# Mutations in a minibinder against UPF0434 protein ASG36_16100

The target is UPF0434 protein ASG36_16100 from Actinomycetes.

Target sequence: MTGTADTLGIDPALLAILACPDTHHSPLTLDVGAAELLCTTCDRAFPVRDGIPVLLLDEARHRTS

Starting binder sequence: SNKRQAVVELIAEMMDIIGEARKKYGDGKVSKKTMKRFGNKLKKVMKLLKDDKKDVKAIVETLAAQAPRSLKRLMEEMYEEFANN

The two are predicted to dock like this:
Amino acid sequence: MTGTADTLGIDPALLAILACPDTHHSPLTLDVGAAELLCTTCDRAFPVRDGIPVLLLDEARHRTS
Amino acid sequence: SNKRQAVVELIAEMMDIIGEARKKYGDGKVSKKTMKRFGNKLKKVMKLLKDDKKDVKAIVETLAAQAPRSLKRLMEEMYEEFANN
Repeated sequence: MTGTADTLGIDPALLAILACPDTHHSPLTLDVGAAELLCTTCDRAFPVRDGIPVLLLDEARHRTS
Repeated sequence: SNKRQAVVELIAEMMDIIGEARKKYGDGKVSKKTMKRFGNKLKKVMKLLKDDKKDVKAIVETLAAQAPRSLKRLMEEMYEEFANN
């Protein structure tokens, strides 16, 4: 089965008010394929686990290294 | 840039508290000072979003899933009061 949740179970209204936890508080974009929320300012990717965004700097992956 | 921006900032501050608490205490008890700071921020979010109960529910679920047990319990209790009033 190739079906995926287009929102990873995240309410779009919630996504619109979440922000990167770093000081810039930039918007996030959803990467369904990687199950991550991507900061629009820095290179952090925050995991989404069981439909729950893990918006902690210590848990974020860096897309560029 | 008004109500929405204020909510974004409060959520970011609450996530900072959760991250620091997990780092210092793991899933242990958080200080009463930290509980009060966190609760005051969540109360502000609930006031700003008083007509948007779905958004408050989603915020509480997201933050509670990552929080130490004492903050998780606080958020669940505050949401229950909010939802019933």

All structures and effects described here come from a structure prediction model rather than from measurement, so real binding may differ.

## Trial 1: A65F

A65F puts an aromatic ring on binder helix 3, where Ala65 rests against target Ile52. The mutation is predicted to be neutral. Phe65 touches the same isoleucine, and a salt bridge appears between binder Lys54 and target Asp11, with no net benefit. Only improvements are carried forward, so the parent, meaning the best design so far, remains the starting sequence.

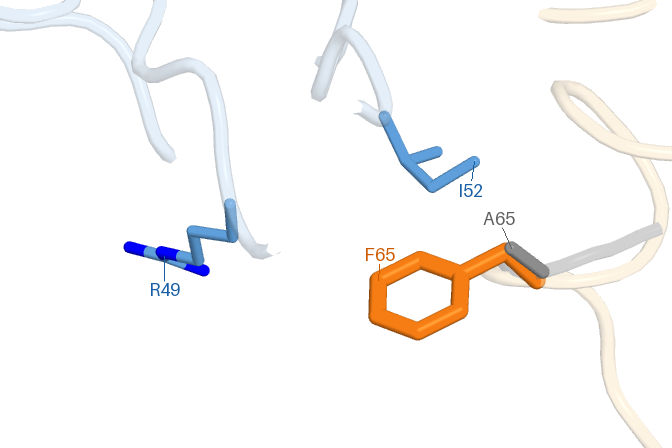
A65F near target Arg49 and Ile52, with the old side chain in gray, the new one in orange and target residues in blue. These views use one predicted model apiece and draw its polar contacts as dashes; the text follows the consensus of the predictions, so the two can differ.

## Trial 2: E61D

Binder Glu61, on helix 3, has no steady contact with the target, and E61D shortens it by one carbon. Predicted binding is essentially unchanged. Asp61 finds no partner either, which probably explains why length matters little here.

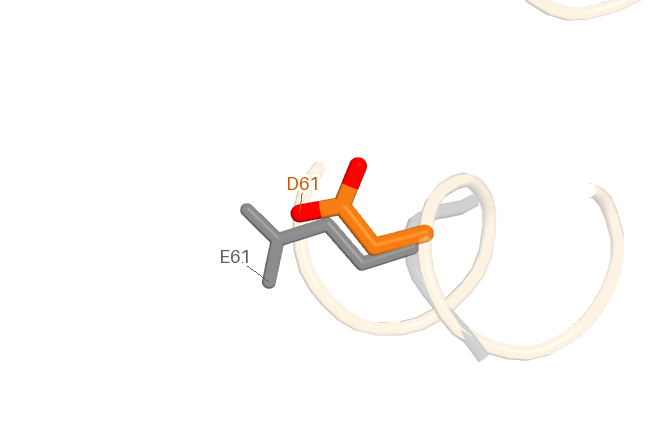
E61D, with no target residue close enough to be drawn.

## Trial 3: D55L

D55L replaces an acid on binder helix 3 with a hydrophobic side chain. The original Asp55 sits close to another negative charge, target Asp11. The result is a large predicted gain, and this variant becomes the parent.

Binder Leu55 packs against Ala13, Leu14 and Ile17 on a target helix. The mutation likely both relieves charge repulsion and covers a nonpolar patch, though this trial cannot separate the two effects.

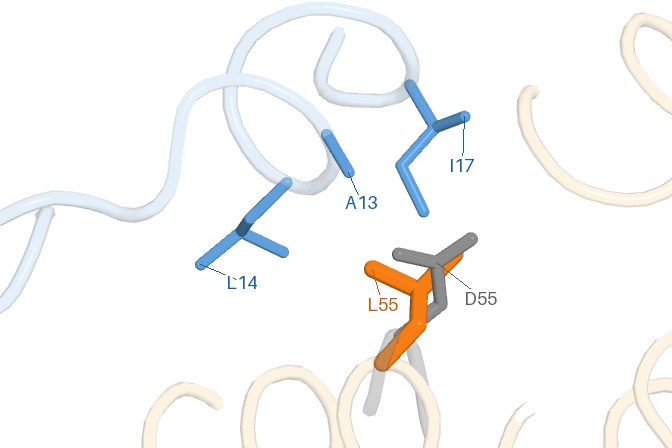
D55L beside target Ala13, Leu14 and Ile17.

## Trial 4: I59R

One turn along helix 3, binder Ile59 lies against target Ile17. Introducing a long, charged side chain with I59R is predicted to be severely damaging. The model no longer places the binder with confidence, so no new contacts can be described. A plausible cause is the cost of burying a charge against a hydrophobic surface.

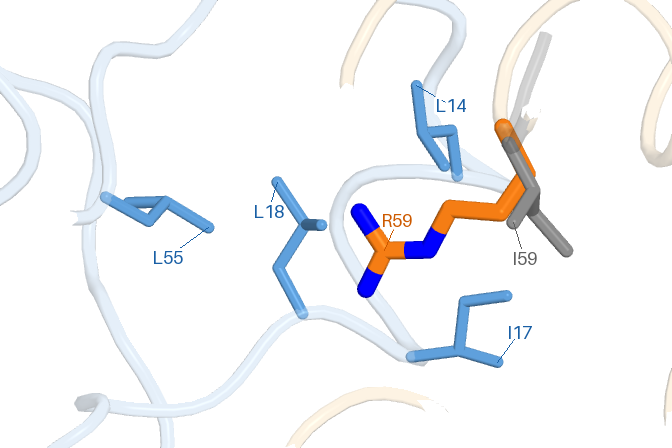
I59R with target Leu14, Ile17, Leu18 and Leu55.

## Trial 5: A58Y

A58Y enlarges binder Ala58, a helix 3 residue in contact with target Leu14. The variant is predicted to bind more weakly than the parent. Tyr58 keeps that contact and also reaches target Asp11, so the contacts alone do not explain the loss. The ring may be too bulky for the helices to sit comfortably together.

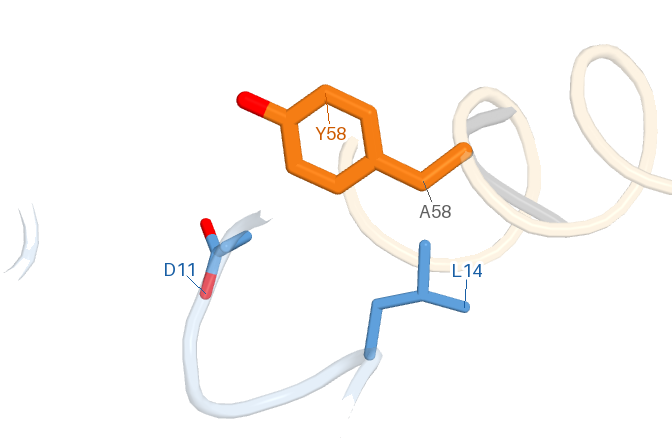
A58Y next to target Asp11 and Leu14.

## Trial 6: E9S

On binder helix 1, Glu9 only grazes target His25. E9S, which makes it small and uncharged, is predicted to be tolerated, without a gain. Ser9 is just as marginal a neighbor of the histidine, suggesting that the position contributes little in this parent.

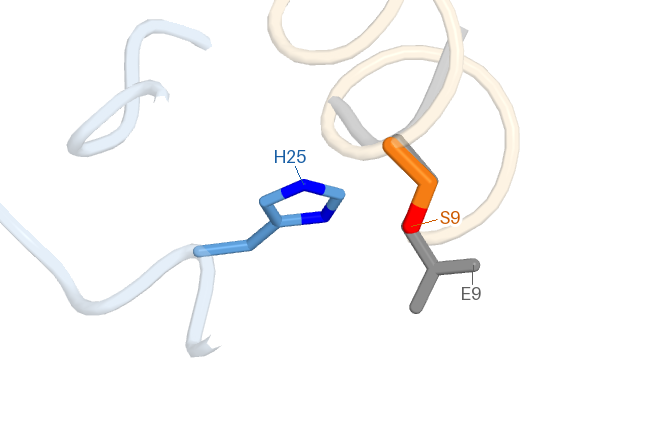
E9S near target His25.

## Trial 7: I18L

I18L moves the branch point of binder Ile18, a helix 1 residue that just brushes target Leu56. The predicted effect is neutral. Leu18 makes similarly faint contact, as might be expected when one hydrophobic isomer replaces another at the edge of an interface.

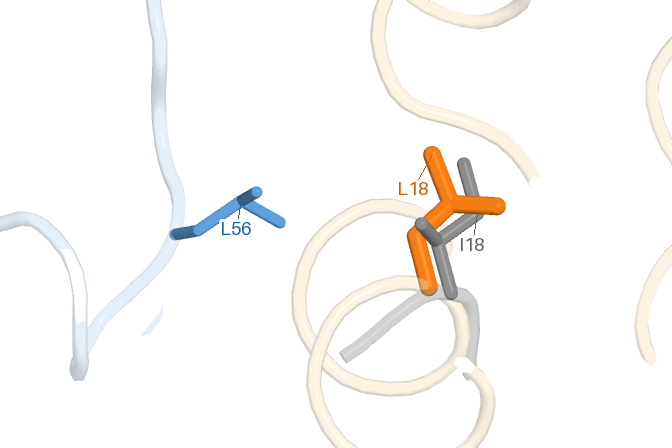
I18L near target Leu56.

## Trial 8: R22K

Binder Arg22, on helix 1, lies against target Leu56 and forms a salt bridge with target Glu59. R22K keeps the charge on a shorter side chain. This variant is predicted to bind about as tightly as the parent. Lys22 loses the salt bridge and most of the leucine contact, so these interactions seem to add little, perhaps because water competes for the charges.

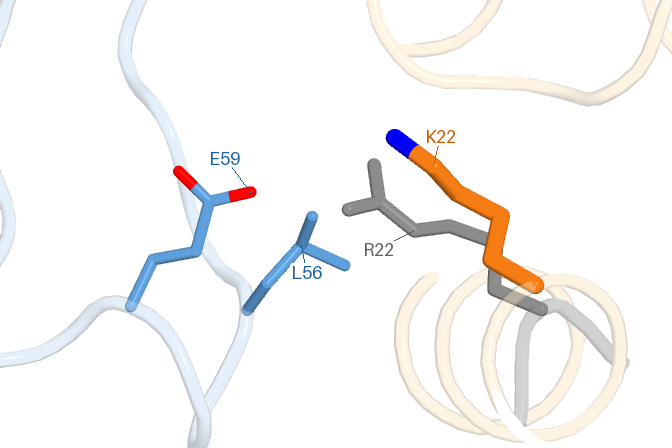
R22K with target Leu56 and Glu59.

## Trial 9: Q66G

Gln66, on binder helix 3, hydrogen bonds to the backbone of target Pro53 and Leu55 and touches target Val54. Removing its side chain with Q66G is predicted to be neutral, and the parent keeps its glutamine.

Gly66 has only a glancing contact with target Leu56, but contacts shift along helix 1. Binder Met15 trades target Leu56 for Ala19, binder Asp16 gains a hydrogen bond to target His25, and binder Arg22 switches its salt bridge from target Glu59 to Asp58. These adjustments may offset the lost bonds.

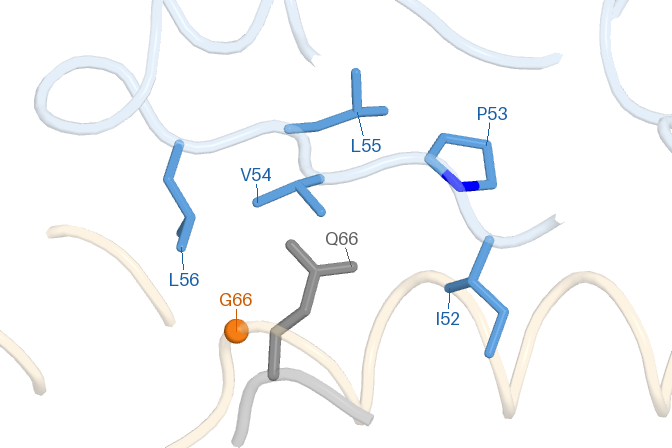
Q66G alongside the target stretch from Ile52 to Leu56.

## Trial 10: D16E

In the parent, Asp16 on binder helix 1 makes no consistent target contact. D16E lengthens it by one carbon. The mutation is predicted to be beneficial and joins D55L in the new parent. Glu16 leans on target Pro21 and hydrogen bonds to target His25. Since the charge is unchanged, the extra reach is the likely reason.

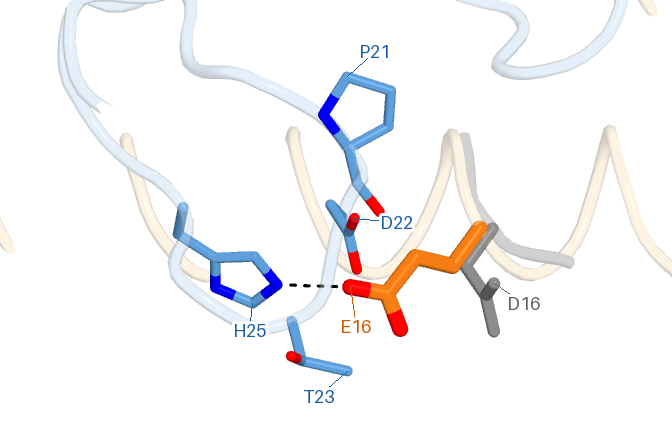
D16E with target Pro21, Asp22, Thr23 and His25.

## Trial 11: V8R

V8R places a positive charge on binder helix 1, where Val8 contacts target Ile17. The outcome is a predicted loss. Arg8 touches target Ile17 and Ala19 and donates a hydrogen bond to the backbone of target Ala16. Those additions apparently do not repay the cost of fitting a large, charged group into a mostly nonpolar spot.

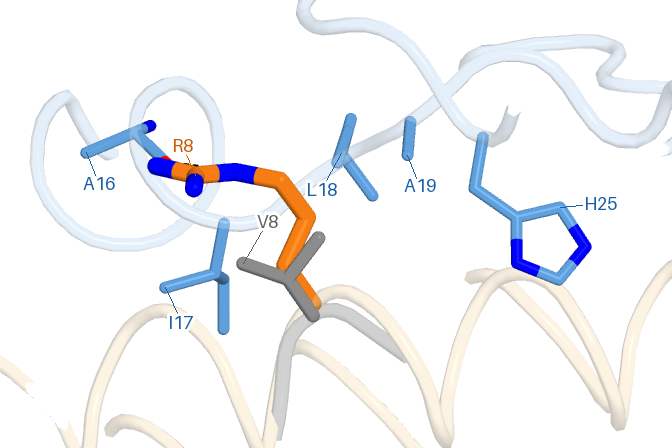
V8R with target Ala16, Ile17, Leu18, Ala19 and His25.

## Trial 12: V8F

V8F swaps the same binder valine, still against target Ile17, for an aromatic residue. It is predicted to be strongly deleterious. Phe8 spreads over target Ile17, Leu18, Ala19 and Pro27, while binder Glu9 stops packing against target His25 and binder Glu16 loses target Pro21. The rigid ring may wedge helix 1 away from this target loop.

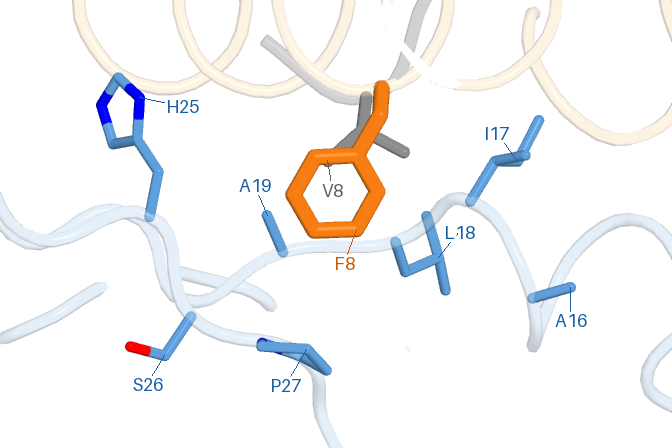
V8F among target Ala16 to Ala19 and His25 to Pro27.

## Trial 13: V8I

V8I adds a single carbon to binder Val8 at its contact with target Ile17. The change is predicted to be tolerated but no better, so valine stays. Ile8 simply preserves the contact. Taken together, the substitutions here suggest room for a compact, branched hydrophobic residue and little more.

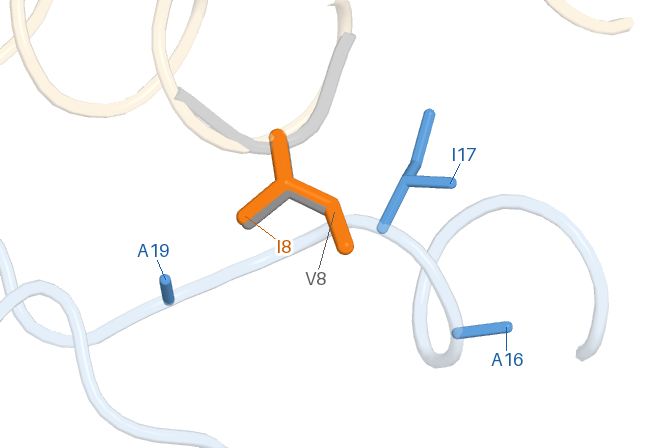
V8I beside target Ala16, Ile17 and Ala19.

## Trial 14: V7W

Neighboring binder Val7 also rests on target Ile17, and V7W gives it a double ring. The variant is predicted to bind far more weakly. Trp7 still touches Ile17, so the contacts offer no clear explanation. Crowding at the interface or between the binder's own helices is one possibility.

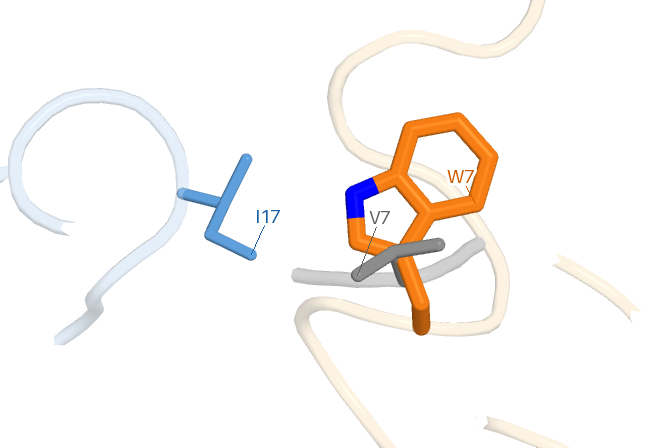
V7W next to target Ile17.

## Trial 15: E9K

In the current parent, binder Glu9 both packs against target His25 and hydrogen bonds to it. Reversing its charge with E9K is predicted to be deleterious. Lys9 hardly reaches the histidine, and binder Glu16 loses its contact with target Pro21.

Lysine cannot accept a hydrogen bond as glutamate does, which may account for the loss. The neutral E9S result is compatible with this, since it comes from a parent in which Glu9 lacks that bond.

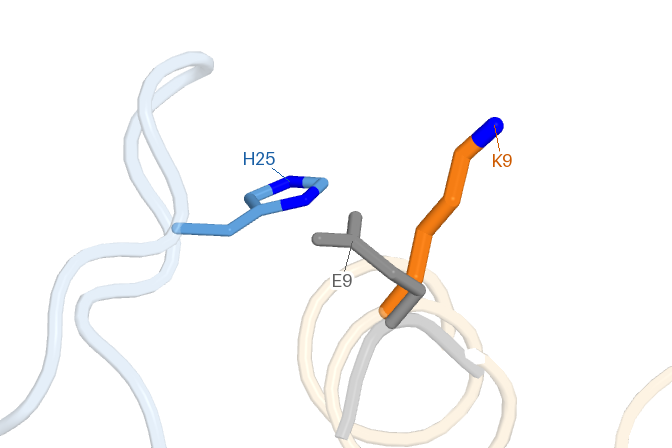
E9K near target His25.

## Trial 16: G19N

G19N adds a polar side chain to binder helix 1, where Gly19 makes only faint contact with target Leu56. This variant is predicted to bind more tightly and becomes the parent, retaining D55L and D16E.

Asn19 hydrogen bonds to the backbone of target Leu55 and Leu57 and packs against target Leu56 and Leu57. An amide can both donate and accept hydrogen bonds, which suits exposed backbone. That probably outweighs the packing lost elsewhere, as binder Met15, Glu16 and Gln66 give up target Leu56, Pro21 and Val54, respectively.

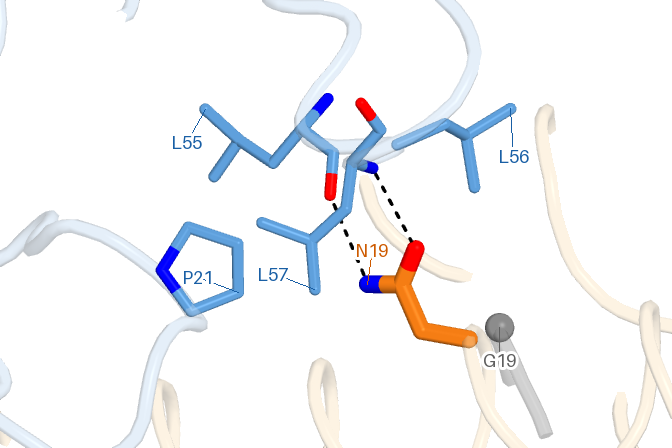
G19N with target Pro21, Leu55, Leu56 and Leu57.

## Trial 17: M15Y

Binder Met15, on helix 1, sits against target Leu55, and M15Y exchanges its flexible chain for a ring. The mutation is predicted to be damaging. Tyr15 keeps that contact and adds target Pro21, so lost contacts are not the explanation. Methionine may simply mold itself to this surface more easily.

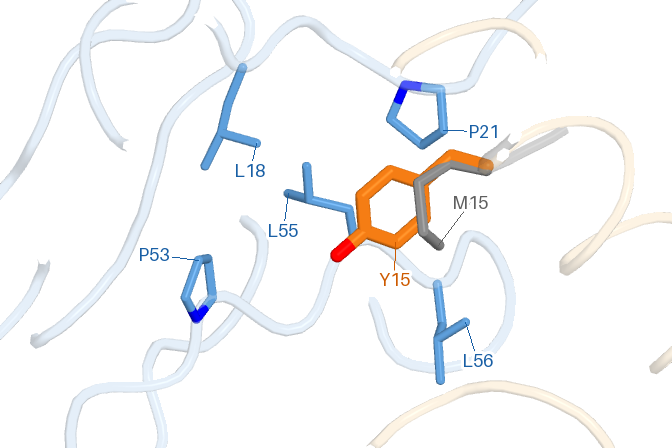
M15Y among target Leu18, Pro21, Pro53, Leu55 and Leu56.

## Trial 18: L55Y

L55Y alters binder Leu55, which covers target Ala13, Leu14 and Ile17. A large predicted loss follows, and leucine stays. Tyr55 touches only Ala13 of that patch. Tyrosine is uncharged too, so the advantage of leucine over the original aspartate probably depends on shape as well as on removing the charge.

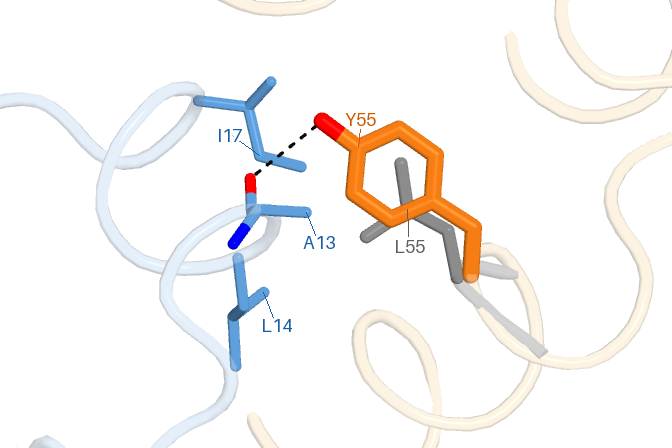
L55Y beside target Ala13, Leu14 and Ile17.

## Trial 19: E16V

Binder Glu16 lies against target His25 and hydrogen bonds to it. With E16V it becomes short and nonpolar, and binding is predicted to be weaker. Val16 only skims target Pro21 and His25, and its side chain cannot form the bond. Aspartate also fares worse than glutamate here, suggesting a need for both length and a polar tip.

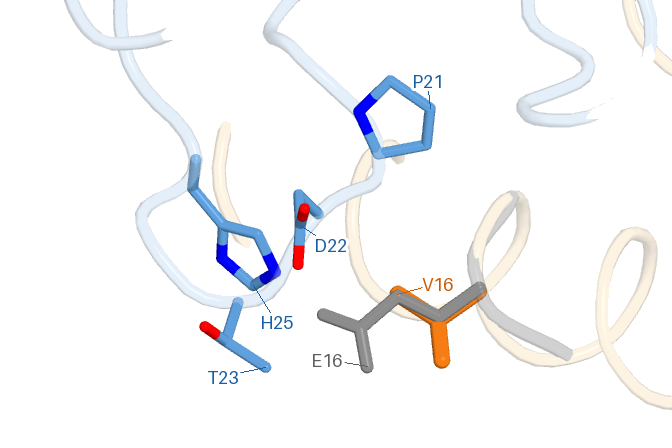
E16V with target Pro21, Asp22, Thr23 and His25.

## The design with D55L, D16E and G19N

The best design overall carries these three mutations and is predicted to bind far more tightly than the starting binder, with a confidently modelled interface.

Final binder sequence: SNKRQAVVELIAEMMEIINEARKKYGDGKVSKKTMKRFGNKLKKVMKLLKDDKKLVKAIVETLAAQAPRSLKRLMEEMYEEFANN

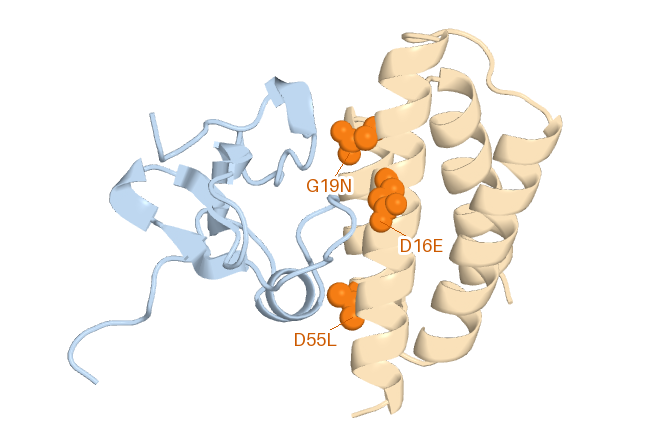
The whole final complex, with the target in pale blue, the binder in pale orange and the side chains introduced by D55L, D16E and G19N as orange spheres.

## What this target wants from a binder

The predictions favor a close aliphatic fit around the target helix bearing Ala13, Leu14 and Ile17. Binder Val7, Val8, Ile11, Leu55 and Ile59 converge on target Ile17, while the small binder Ala58 meets target Leu14. Leucine is the best of the residues tried at binder position 55, and either valine or isoleucine serves at position 8.

Along the target's loops, they favor polar side chains with the right reach: binder Glu9 and Glu16 for target His25, and binder Asn19 for the backbone of target Leu55 and Leu57. Binder Met15 and Thr62 add packing against target Leu55 and Pro53, respectively, although Thr62, like Ile11, is untested. Binder positions 18, 22, 61, 65 and 66 each accept the one substitution tried, even where it removes a salt bridge or hydrogen bonds.

The predictions argue against charges facing the hydrophobic patch at binder positions 8, 55 and 59, and against trading the glutamates that bond to target His25 for side chains that cannot accept a hydrogen bond. They also disfavor large aromatic rings at binder positions 7, 8, 15, 55 and 58, even where the ring touches more of the target.